Sixteen candidates for an antibody Fv against a DUF4332 domain-containing protein

The target was a DUF4332 domain-containing protein from Candidatus Woesearchaeota.

Target sequence: MNILKINTLAEAEKAMKEIGVSTEGIEQMKKKAIHKVIKLKGLDIRAANILKQQILSIGGDLACSKKASMLKGNKTDAILMGTLKQYEQLIPKLEKQPYGLQKIKEKLKSILI
Starting Fv, heavy chain then light chain, each numbered sequentially from 1: VH: QVQLKQSDAELVKPGASVKISCKASGYTFDDNEMHWVKQKPEQGLDWIGYIDAEDGFTKYNEKFKDKVTLTADKSSSTASMHLNSLTSEDSAVYFCKRFDDNFDYWGQGTTLTVSS VL: DILMTQSHKFMSTSVGDRVSITCKASQDILFLVAWYQQKPGRSPKVLIYSASNRDTGVPDRFTGSGSGTDFTLTISNVQSEDLTDYFCQQDYFYPMTFGVGTKLELK

Backbone model:
């Protein structure tokens, strides 16, 4: 077995085409091949906790400070972890969420290109 | 000290339009969302929507999206709510409010009376 | 939309008593509830945010508790100035929605 270094959708598509995956299969799977670790700065504590709940429900995760997890302080930096498919699933869950999550939703959409 | 000063009470006729303003002081207007709330006597509170003063992004409660337009003017630190095609159902007290890191601030309220 | 239900429109109490006002959300909203006090002719004033965090300058006789769907505002040692209106608001989902309020009255 070989570990592949796949960082873009184009690289994922190419690798899948080379082994004969159907066009439909590629569209279903390519976003699962790309994992992105995203640093979020100055996130509202409430937004961080909402975002963690939502991404956990679909198999990703969010790291934040111990204080933020205990609802202490106002702001936190955070590390969001997931595949592009998980981020695609996250976007509709943020559709109605407050505390700056509308802007984070829009930034996630731009990453999915 | 954060202050939100709203425009004076309005008495208007049905079918008219009105603008309710909310002037902010004591904080950086551009960094905050301005939210609007409707309160009818003895009927509680309805959230109308918000405007982000930085980039003009708006979010509306679906109940109000055809009634209300929110704007913000950075140069005057003023958010405004425009109500169109007024009916007696629009008679209420309207509040602007903002979030700070730990708490909300509310304007004093603007009473709108729509009467023929 | 998330319905916020306050079970009592009116509650009677005496100065010095302990009273609890409840609010139920129609779905899980984590801890994203705020409690407001509103005196006649005045704008609402936040007492509690994020279910249990007291706003700056709010007396510690006001406490908030709960998570998920069931939330409580407790006023210990009720003072005469506390005999006014209280309502909850969820800030988990747009549109933000409010309870209809509970009026705290002298027994």
């Amino acid at each position: 077995m070989n570990i592949l270094k796949i960082n873009t959708l184009a690289e994922a598509e190419k690798a899948m085409k080379e082994i004969g995956v159907s066009t439909e299969g590629i569209e279903q799977m390519k976003k699962k091949a790309i994992h992105k670790v995203i640093k979020l700065k100055g996130l509202d504590i409430r937004a961080a906790n909402i975002l963690k709940q939502q991404i956990l429900s679909i198999g990703g995760d969010l790291a934040c400070s111990k204080k933020a997890s205990m609802l202490k302080g106002n702001k936190t930096d955070a590390i969001l972890m997931g595949t592009l498919k998980q981020y695609e699933q996250l976007i509709p869950k943020l559709e109605k969420q407050p505390y700056g999550l509308q802007k984070i939703k829009e930034k996630l959409k731009s990453i999915l290109i | 000290q954060v202050q939100l000063k709203q425009s004076d009470a309005e008495l208007v006729k049905p079918g008219a339009s009105v603008k309710i303003s909310c002037k902010a002081s004591g904080y950086t207007f551009d960094d905050n969302e301005m939210h609007w709330v409707k309160q009818k006597p003895e009927q509680g509170l309805d959230w109308i929507g918000y405007i982000d003063a930085e980039d003009g992004f708006t979010k509306y409660n679906e109940k109000f999206k055809d009634k209300v337009t929110l704007t913000a003017d950075k140069s005057s630190s003023t958010a405004s709510m425009h109500l169109n095609s007024l009916t007696s159902e629009d008679s209420a007290v309207y509040f602007c409010k903002r979030f700070d890191d730990n708490f909300d601030y509310w304007g004093q309220g603007t009473t709108l009376t729509v009467s023929s | 939309d998330i319905l916020m239900t306050q079970s009592h429109k009116f509650m009677s109490t005496s100065v010095g008593d302990r009273v609890s006002i409840t609010c139920k959300a129609s779905q899980d909203i984590l801890f994203l509830v705020a409690w407001y006090q509103q005196k006649p002719g005045r704008s609402p004033k936040v007492l509690i945010y994020s279910a249990s965090n007291r706003d700056t300058g709010v007396p510690d006789r006001f406490t908030g508790s709960g998570s998920g769907t069931d939330f409580t505002l407790t006023i210990s040692n009720v003072q005469s100035e506390d005999l006014t209106d209280y309502f909850c608001q969820q800030d988990y989902f747009y549109p933000m929605t409010f309870g209809v309020g509970t009026k705290l009255e002298l027994k």

Every structure and every effect on binding described here was computed, not measured.

1. The first candidate carried one change, F99→E in CDR-H3 of the heavy chain. In the starting design, which was the first running best, heavy F99 had no steady contact with the target. Predicted affinity stayed about the same, so the start remained the running best. The new heavy E99 only brushed target R46 and Y99. With no steady contact to lose, swapping a large aromatic for an acid probably cost little here.

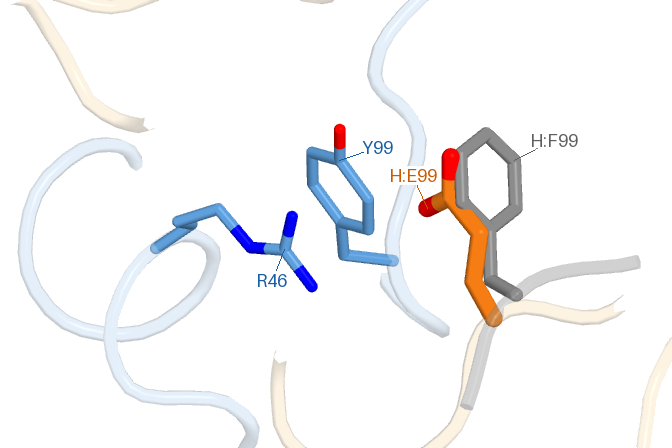
Heavy F99→E near target R46 and Y99, with the old side chain in gray, the new one in orange and the target's residues in blue. Dashes in these pictures mark polar contacts in a single prediction; a bond that most other predictions lack is treated as absent in the text.

2. Next came F31→Y in CDR-L1 of the light chain. Light F31 had packed against target N49 and L71. The change left predicted affinity roughly level, and it was not carried forward. Light Y31 kept both contacts, added packing on target R46 and gained a hydrogen bond to N49. Nearby, light L32 now packed on target Y99 and the backbone of light D91 hydrogen-bonded to Y99, while light Y92 lost its packing on target Q97. The contacts don't explain why these gains brought no predicted benefit.

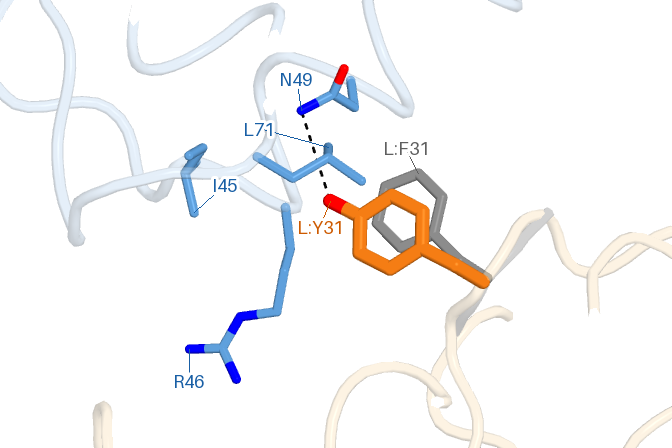
Light F31→Y beside target I45, R46, N49 and L71.

3. The third candidate combined three changes: heavy F57→Y in CDR-H2, light L30→Q in CDR-L1 and light Y49→P in the framework. Heavy F57 had packed on target Q102 and light L30 on target Q53, while light Y49 had no steady contact. Together they were predicted to weaken binding, and the running best stood. None of the three new residues could be placed with confidence, so the model offered no contacts to reason from. One possibility is that polar glutamine suited the spot beside Q53 less well than leucine, but this candidate could not separate that from the other two changes.

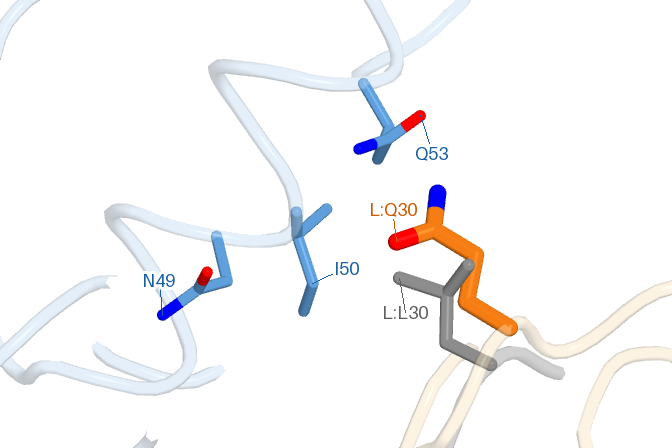
Light L30→Q near target N49, I50 and Q53.

4. Three changes again: heavy E54→Q in CDR-H2, with light D28→Q and light L32→R in CDR-L1. Heavy E54 had formed a salt bridge with target K103, light L32 had packed on target R46 and I50, and light D28 had touched nothing steadily. Predicted affinity decreased sharply, and the start stayed in place. The model was unsure where all three new side chains sat. Two charge problems may have contributed: glutamine cannot form a salt bridge with K103, and arginine at light 32 would bring positive charge towards target R46. The blame could not be divided between them.

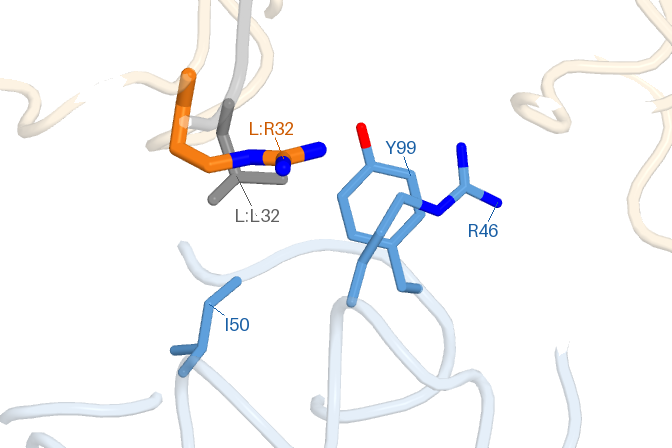
Light L32→R near target R46, I50 and Y99.

5. The fifth candidate changed only the light chain: L30→A and L32→R in CDR-L1, and Y94→K in CDR-L3. Light L30 had packed on target Q53, and L32 on R46 and I50. Light Y94 had packed on target K96, Q97 and P98, and had also paired backbone to backbone with K96. Binding was predicted to weaken greatly, so nothing was kept. Again, no reliable position emerged for the new residues. Light L32→R was now common to two steep predicted losses, which raised suspicion without isolating it. Lysine at light 94 may also have been unwelcome beside the target's own K96.

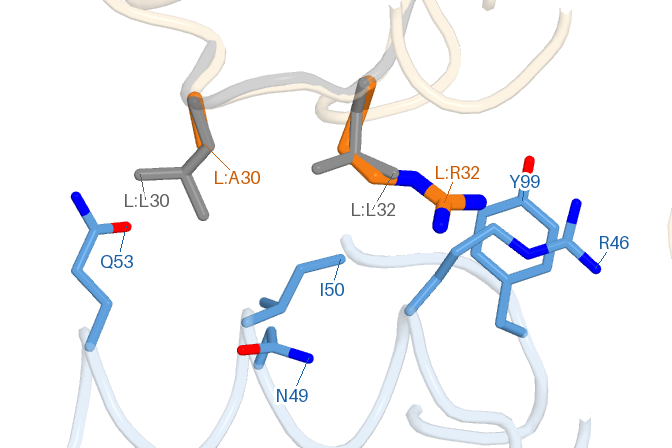
Light L32→R and L30→A, laid onto the earlier design's pose, with target R46, N49, I50, Q53 and Y99.

6. Heavy F57→Y returned, this time alone. Heavy F57, in CDR-H2, had packed on target Q102. There was no real shift in predicted affinity, and the running best was unchanged. The new heavy Y57 made only slight contact with Q102. This edge of the interface probably contributed little, since the weaker contact carried no predicted penalty. It also suggested that the loss in the third candidate came from light L30→Q, light Y49→P or the combination, rather than from heavy F57→Y by itself.

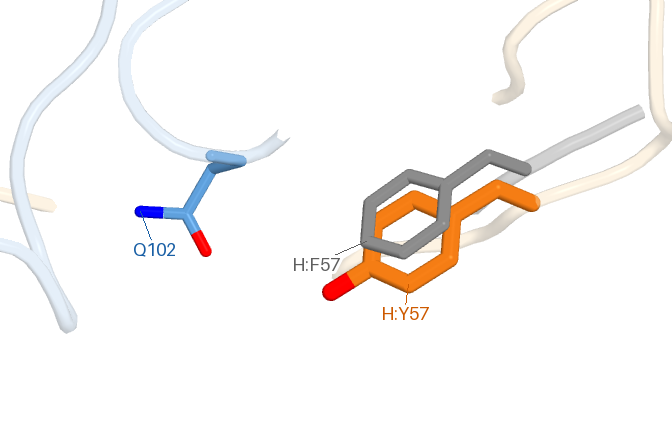
Heavy F57→Y beside target Q102.

7. The next change was heavy D55→Y, also in CDR-H2. Heavy D55 had formed a salt bridge with target K103. Once more the prediction came out about even, and the aspartate stayed in the running best. Heavy Y55 packed on K103 instead of pairing with its charge. Heavy D52 and E54 had also bridged K103 in the running best, which may be why one acid could be spared.

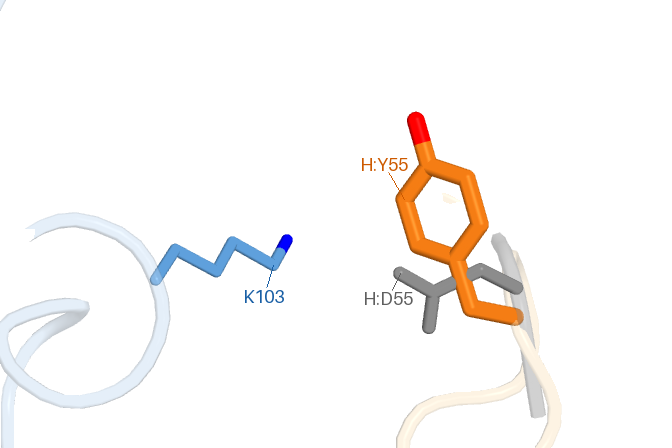
Heavy D55→Y at target K103.

8. This candidate joined heavy D101→Y and F103→D, both in CDR-H3, with light L30→M in CDR-L1. Heavy D101 had packed on target N74 and K75, light L30 had packed on target Q53, and heavy F103 had no steady contact. Taken together, they barely moved predicted affinity, and none was adopted. Heavy Y101 still packed on N74 but not on K75, heavy D103 remained without a steady contact, and light M30 reached N49 and I50 as well as Q53. Methionine, like leucine, is nonpolar, so it was probably a mild replacement at light 30, though the mixture could have hidden small opposing effects.

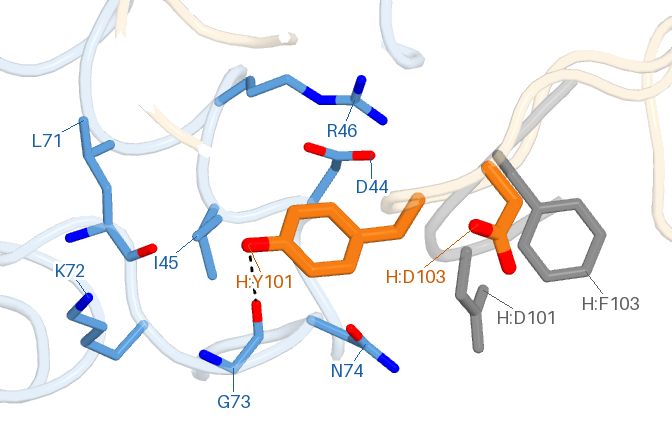
Heavy D101→Y and F103→D near target D44, I45, R46, L71, K72, G73 and N74.

9. Heavy position 101 came up again, now as D101→T alone. The aspartate had packed on target N74 and K75. The candidate was predicted to bind about as well as the running best, which did not change. Packing on N74 and K75 was gone, and the backbone of heavy T101 hydrogen-bonded to target R46. One contact may simply have offset the other.

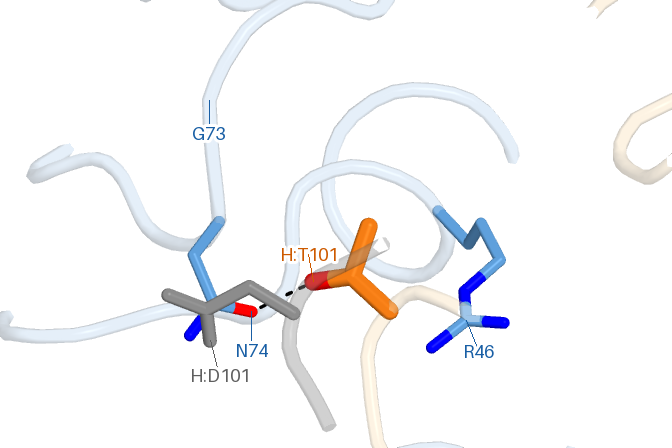
Heavy D101→T with the old binder laid onto the new pose, near target R46, G73 and N74.

10. In CDR-L3 of the light chain, F93→M replaced an aromatic that had packed on target K96 and Q97. Predicted affinity increased, and this candidate became the running best. Light M93 itself packed only on K96. Elsewhere, heavy K59 gained a salt bridge with target E95, and light Y92 packed on target Q53 but no longer on Q97. The benefit may have come partly from that new pairing of opposite charges rather than from the methionine's own contact.

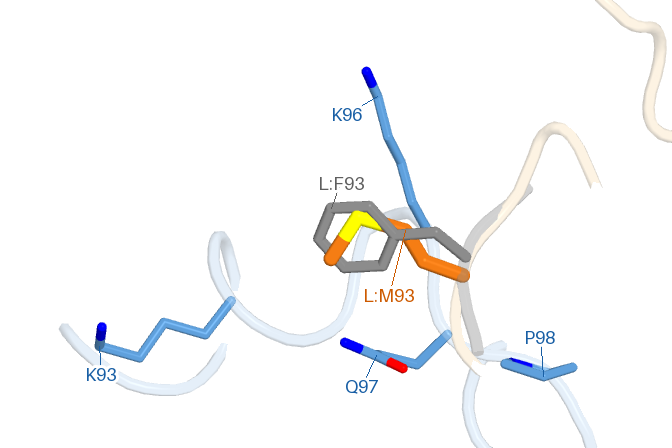
Light F93→M near target K93, K96, Q97 and P98.

11. Starting from that new running best, light Y92→D changed the neighboring residue in CDR-L3. Light Y92 had packed on target I50 and Q53 and hydrogen-bonded to Q53 and Q54. This single change was predicted to weaken binding severely, and the tyrosine was retained. The model had little certainty about where light D92 sat. Aspartate is smaller, charged and not aromatic, so it probably could not replace tyrosine's mix of packing on I50 and polar contact with the glutamines.

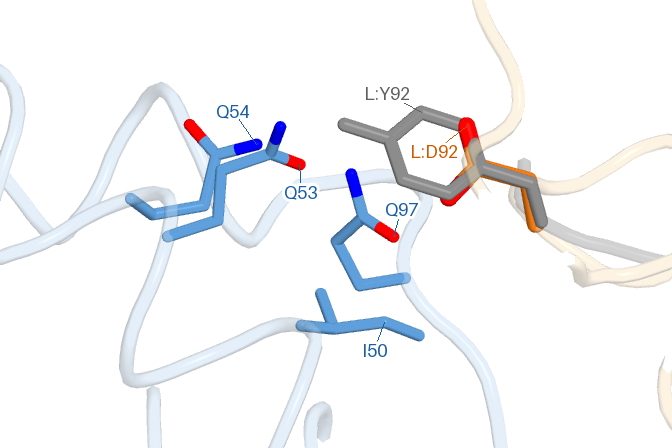
Light Y92→D near target I50, Q53, Q54 and Q97.

12. Then came light D91→G, still in CDR-L3. Light D91 had packed on target Y99 and hydrogen-bonded to it through both side chain and backbone. The change was predicted to strengthen binding, and glycine entered the running best. Light G91 kept the backbone hydrogen bond to Y99, but the side-chain contacts were gone. The remaining contacts don't show why losing them helped; perhaps holding a charged group against an aromatic residue had cost more than it returned.

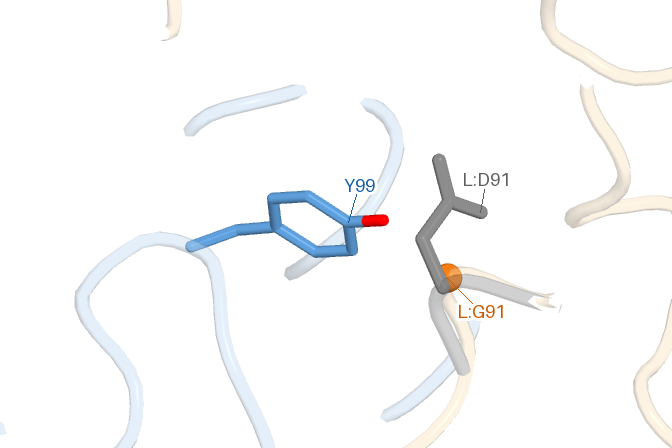
Light D91→G at target Y99.

13. Heavy D55→E kept the charge in CDR-H2 and lengthened the side chain. Heavy D55 had formed a salt bridge with target K103. Predicted affinity held steady, so the running best did too. Heavy E55 made the same salt bridge. Heavy K59 lost a hydrogen bond to the backbone of target E95, while heavy D101 no longer sat close to the like charge of target D44. With the key pairing preserved, a similar result was unsurprising.

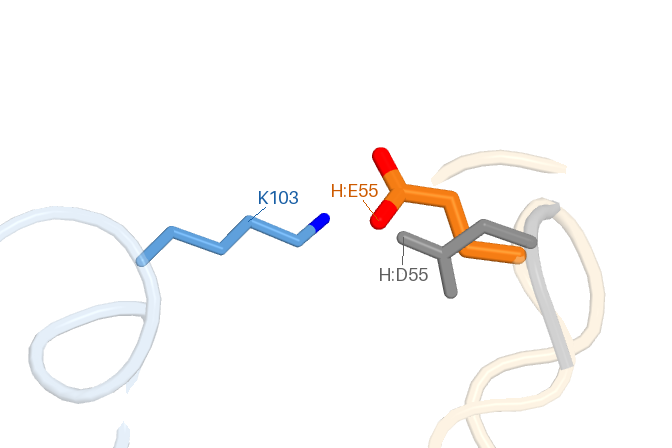
Heavy D55→E at target K103.

14. The next change was light M96→F in CDR-L3. Light M96 had packed on target P98. This one was predicted to improve binding, and it was carried forward. Light F96 packed on the same proline, so the contact list alone doesn't account for the gain. A plausible reason is that the flat aromatic ring suited the proline better than methionine's flexible chain.

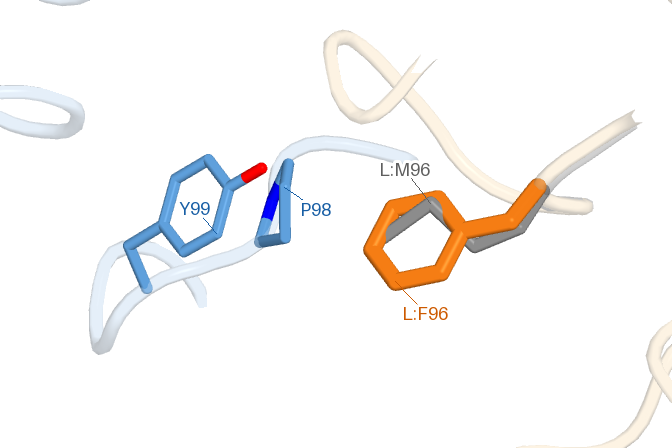
Light M96→F near target P98 and Y99.

15. Heavy D101→Y was now tried alone on the improved design. There, heavy D101 had formed salt bridges with target R46 and K75 and packed on N74, but it also sat close to the like charge of target D44. Predicted affinity was essentially unchanged, and aspartate kept its place. Heavy Y101 packed on target D44, I45, R46 and N74. Broader packing may have made up for the lost salt bridges, with relief from D44's repulsion also in the balance.

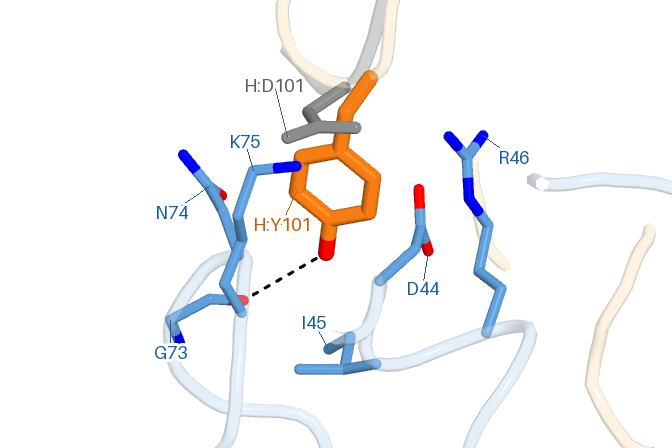
Heavy D101→Y near target D44, I45, R46, G73, N74 and K75.

16. This candidate combined heavy F99→E and D101→Y in CDR-H3 with light F31→D in CDR-L1. In the running best, heavy F99 had packed on target Y99; heavy D101 had bridged R46 and K75, packed on N74 and sat near D44; and light F31 had packed on R46, N49 and L71. As a set, the changes were predicted to increase affinity, and all three were kept. Heavy E99 formed a salt bridge with R46. Heavy Y101 packed on I45, R46, G73 and N74, and its side chain hydrogen-bonded to the backbone of L71. Light D31 only grazed L71, but light L32 and S50 now packed there, and heavy N102 hydrogen-bonded to the backbone of G73. Light L32 lost its packing on target Y99. The two heavy changes had each been neutral alone, F99→E in the original background, and light F31→D was never tested alone, so the gain belongs to the set.

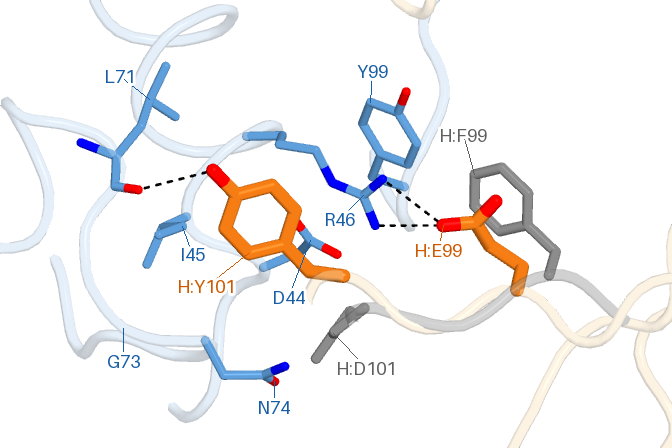
Heavy D101→Y and F99→E near target D44, I45, R46, L71, G73, N74 and Y99.

The sixteenth candidate was the overall best, with predicted affinity far above the start. It carried heavy F99→E and D101→Y, and light F31→D, D91→G, F93→M and M96→F.

Final Fv, heavy chain then light chain: VH: QVQLKQSDAELVKPGASVKISCKASGYTFDDNEMHWVKQKPEQGLDWIGYIDAEDGFTKYNEKFKDKVTLTADKSSSTASMHLNSLTSEDSAVYFCKREDYNFDYWGQGTTLTVSS VL: DILMTQSHKFMSTSVGDRVSITCKASQDILDLVAWYQQKPGRSPKVLIYSASNRDTGVPDRFTGSGSGTDFTLTISNVQSEDLTDYFCQQGYMYPFTFGVGTKLELK

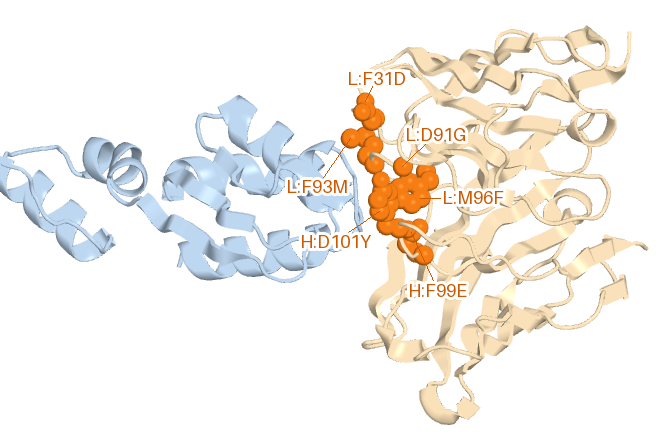
The whole final complex, with the target in pale blue, the binder in pale orange and the side chains that differ from the start as orange spheres.

What did this target want from a binder, according to the predictions? The clearest single answer was light Y92: an aromatic side chain with a polar group, set against target I50, Q53 and Q54. Aspartate there was the one change that, alone, brought a severe predicted loss. Light 32 favored a nonpolar residue against I50 and L71; arginine appeared in both of the other steep losses, though always with company. Light 30 tolerated methionine in a neutral mixture, while glutamine and alanine appeared only in losing ones.

Along CDR-L3, the predictions favored phenylalanine at 96 against P98, methionine at 93 near K96, and glycine at 91, where the backbone bond to Y99 was enough. Light Y94 bridged K96 to P98 and was best left alone, though its replacement by lysine was never isolated.

On the heavy chain, acids at 52 and 55 faced target K103. Position 55 was forgiving, and 52 was never tested. An acid at 99 could pair with R46, and a tyrosine at 101 could cover the I45 to N74 stretch, but their predicted benefit appeared only together with light F31→D. The main things to avoid were charge at light 92 and, more tentatively, added positive charge at light 32 or 94, close to the target's own R46 and K96.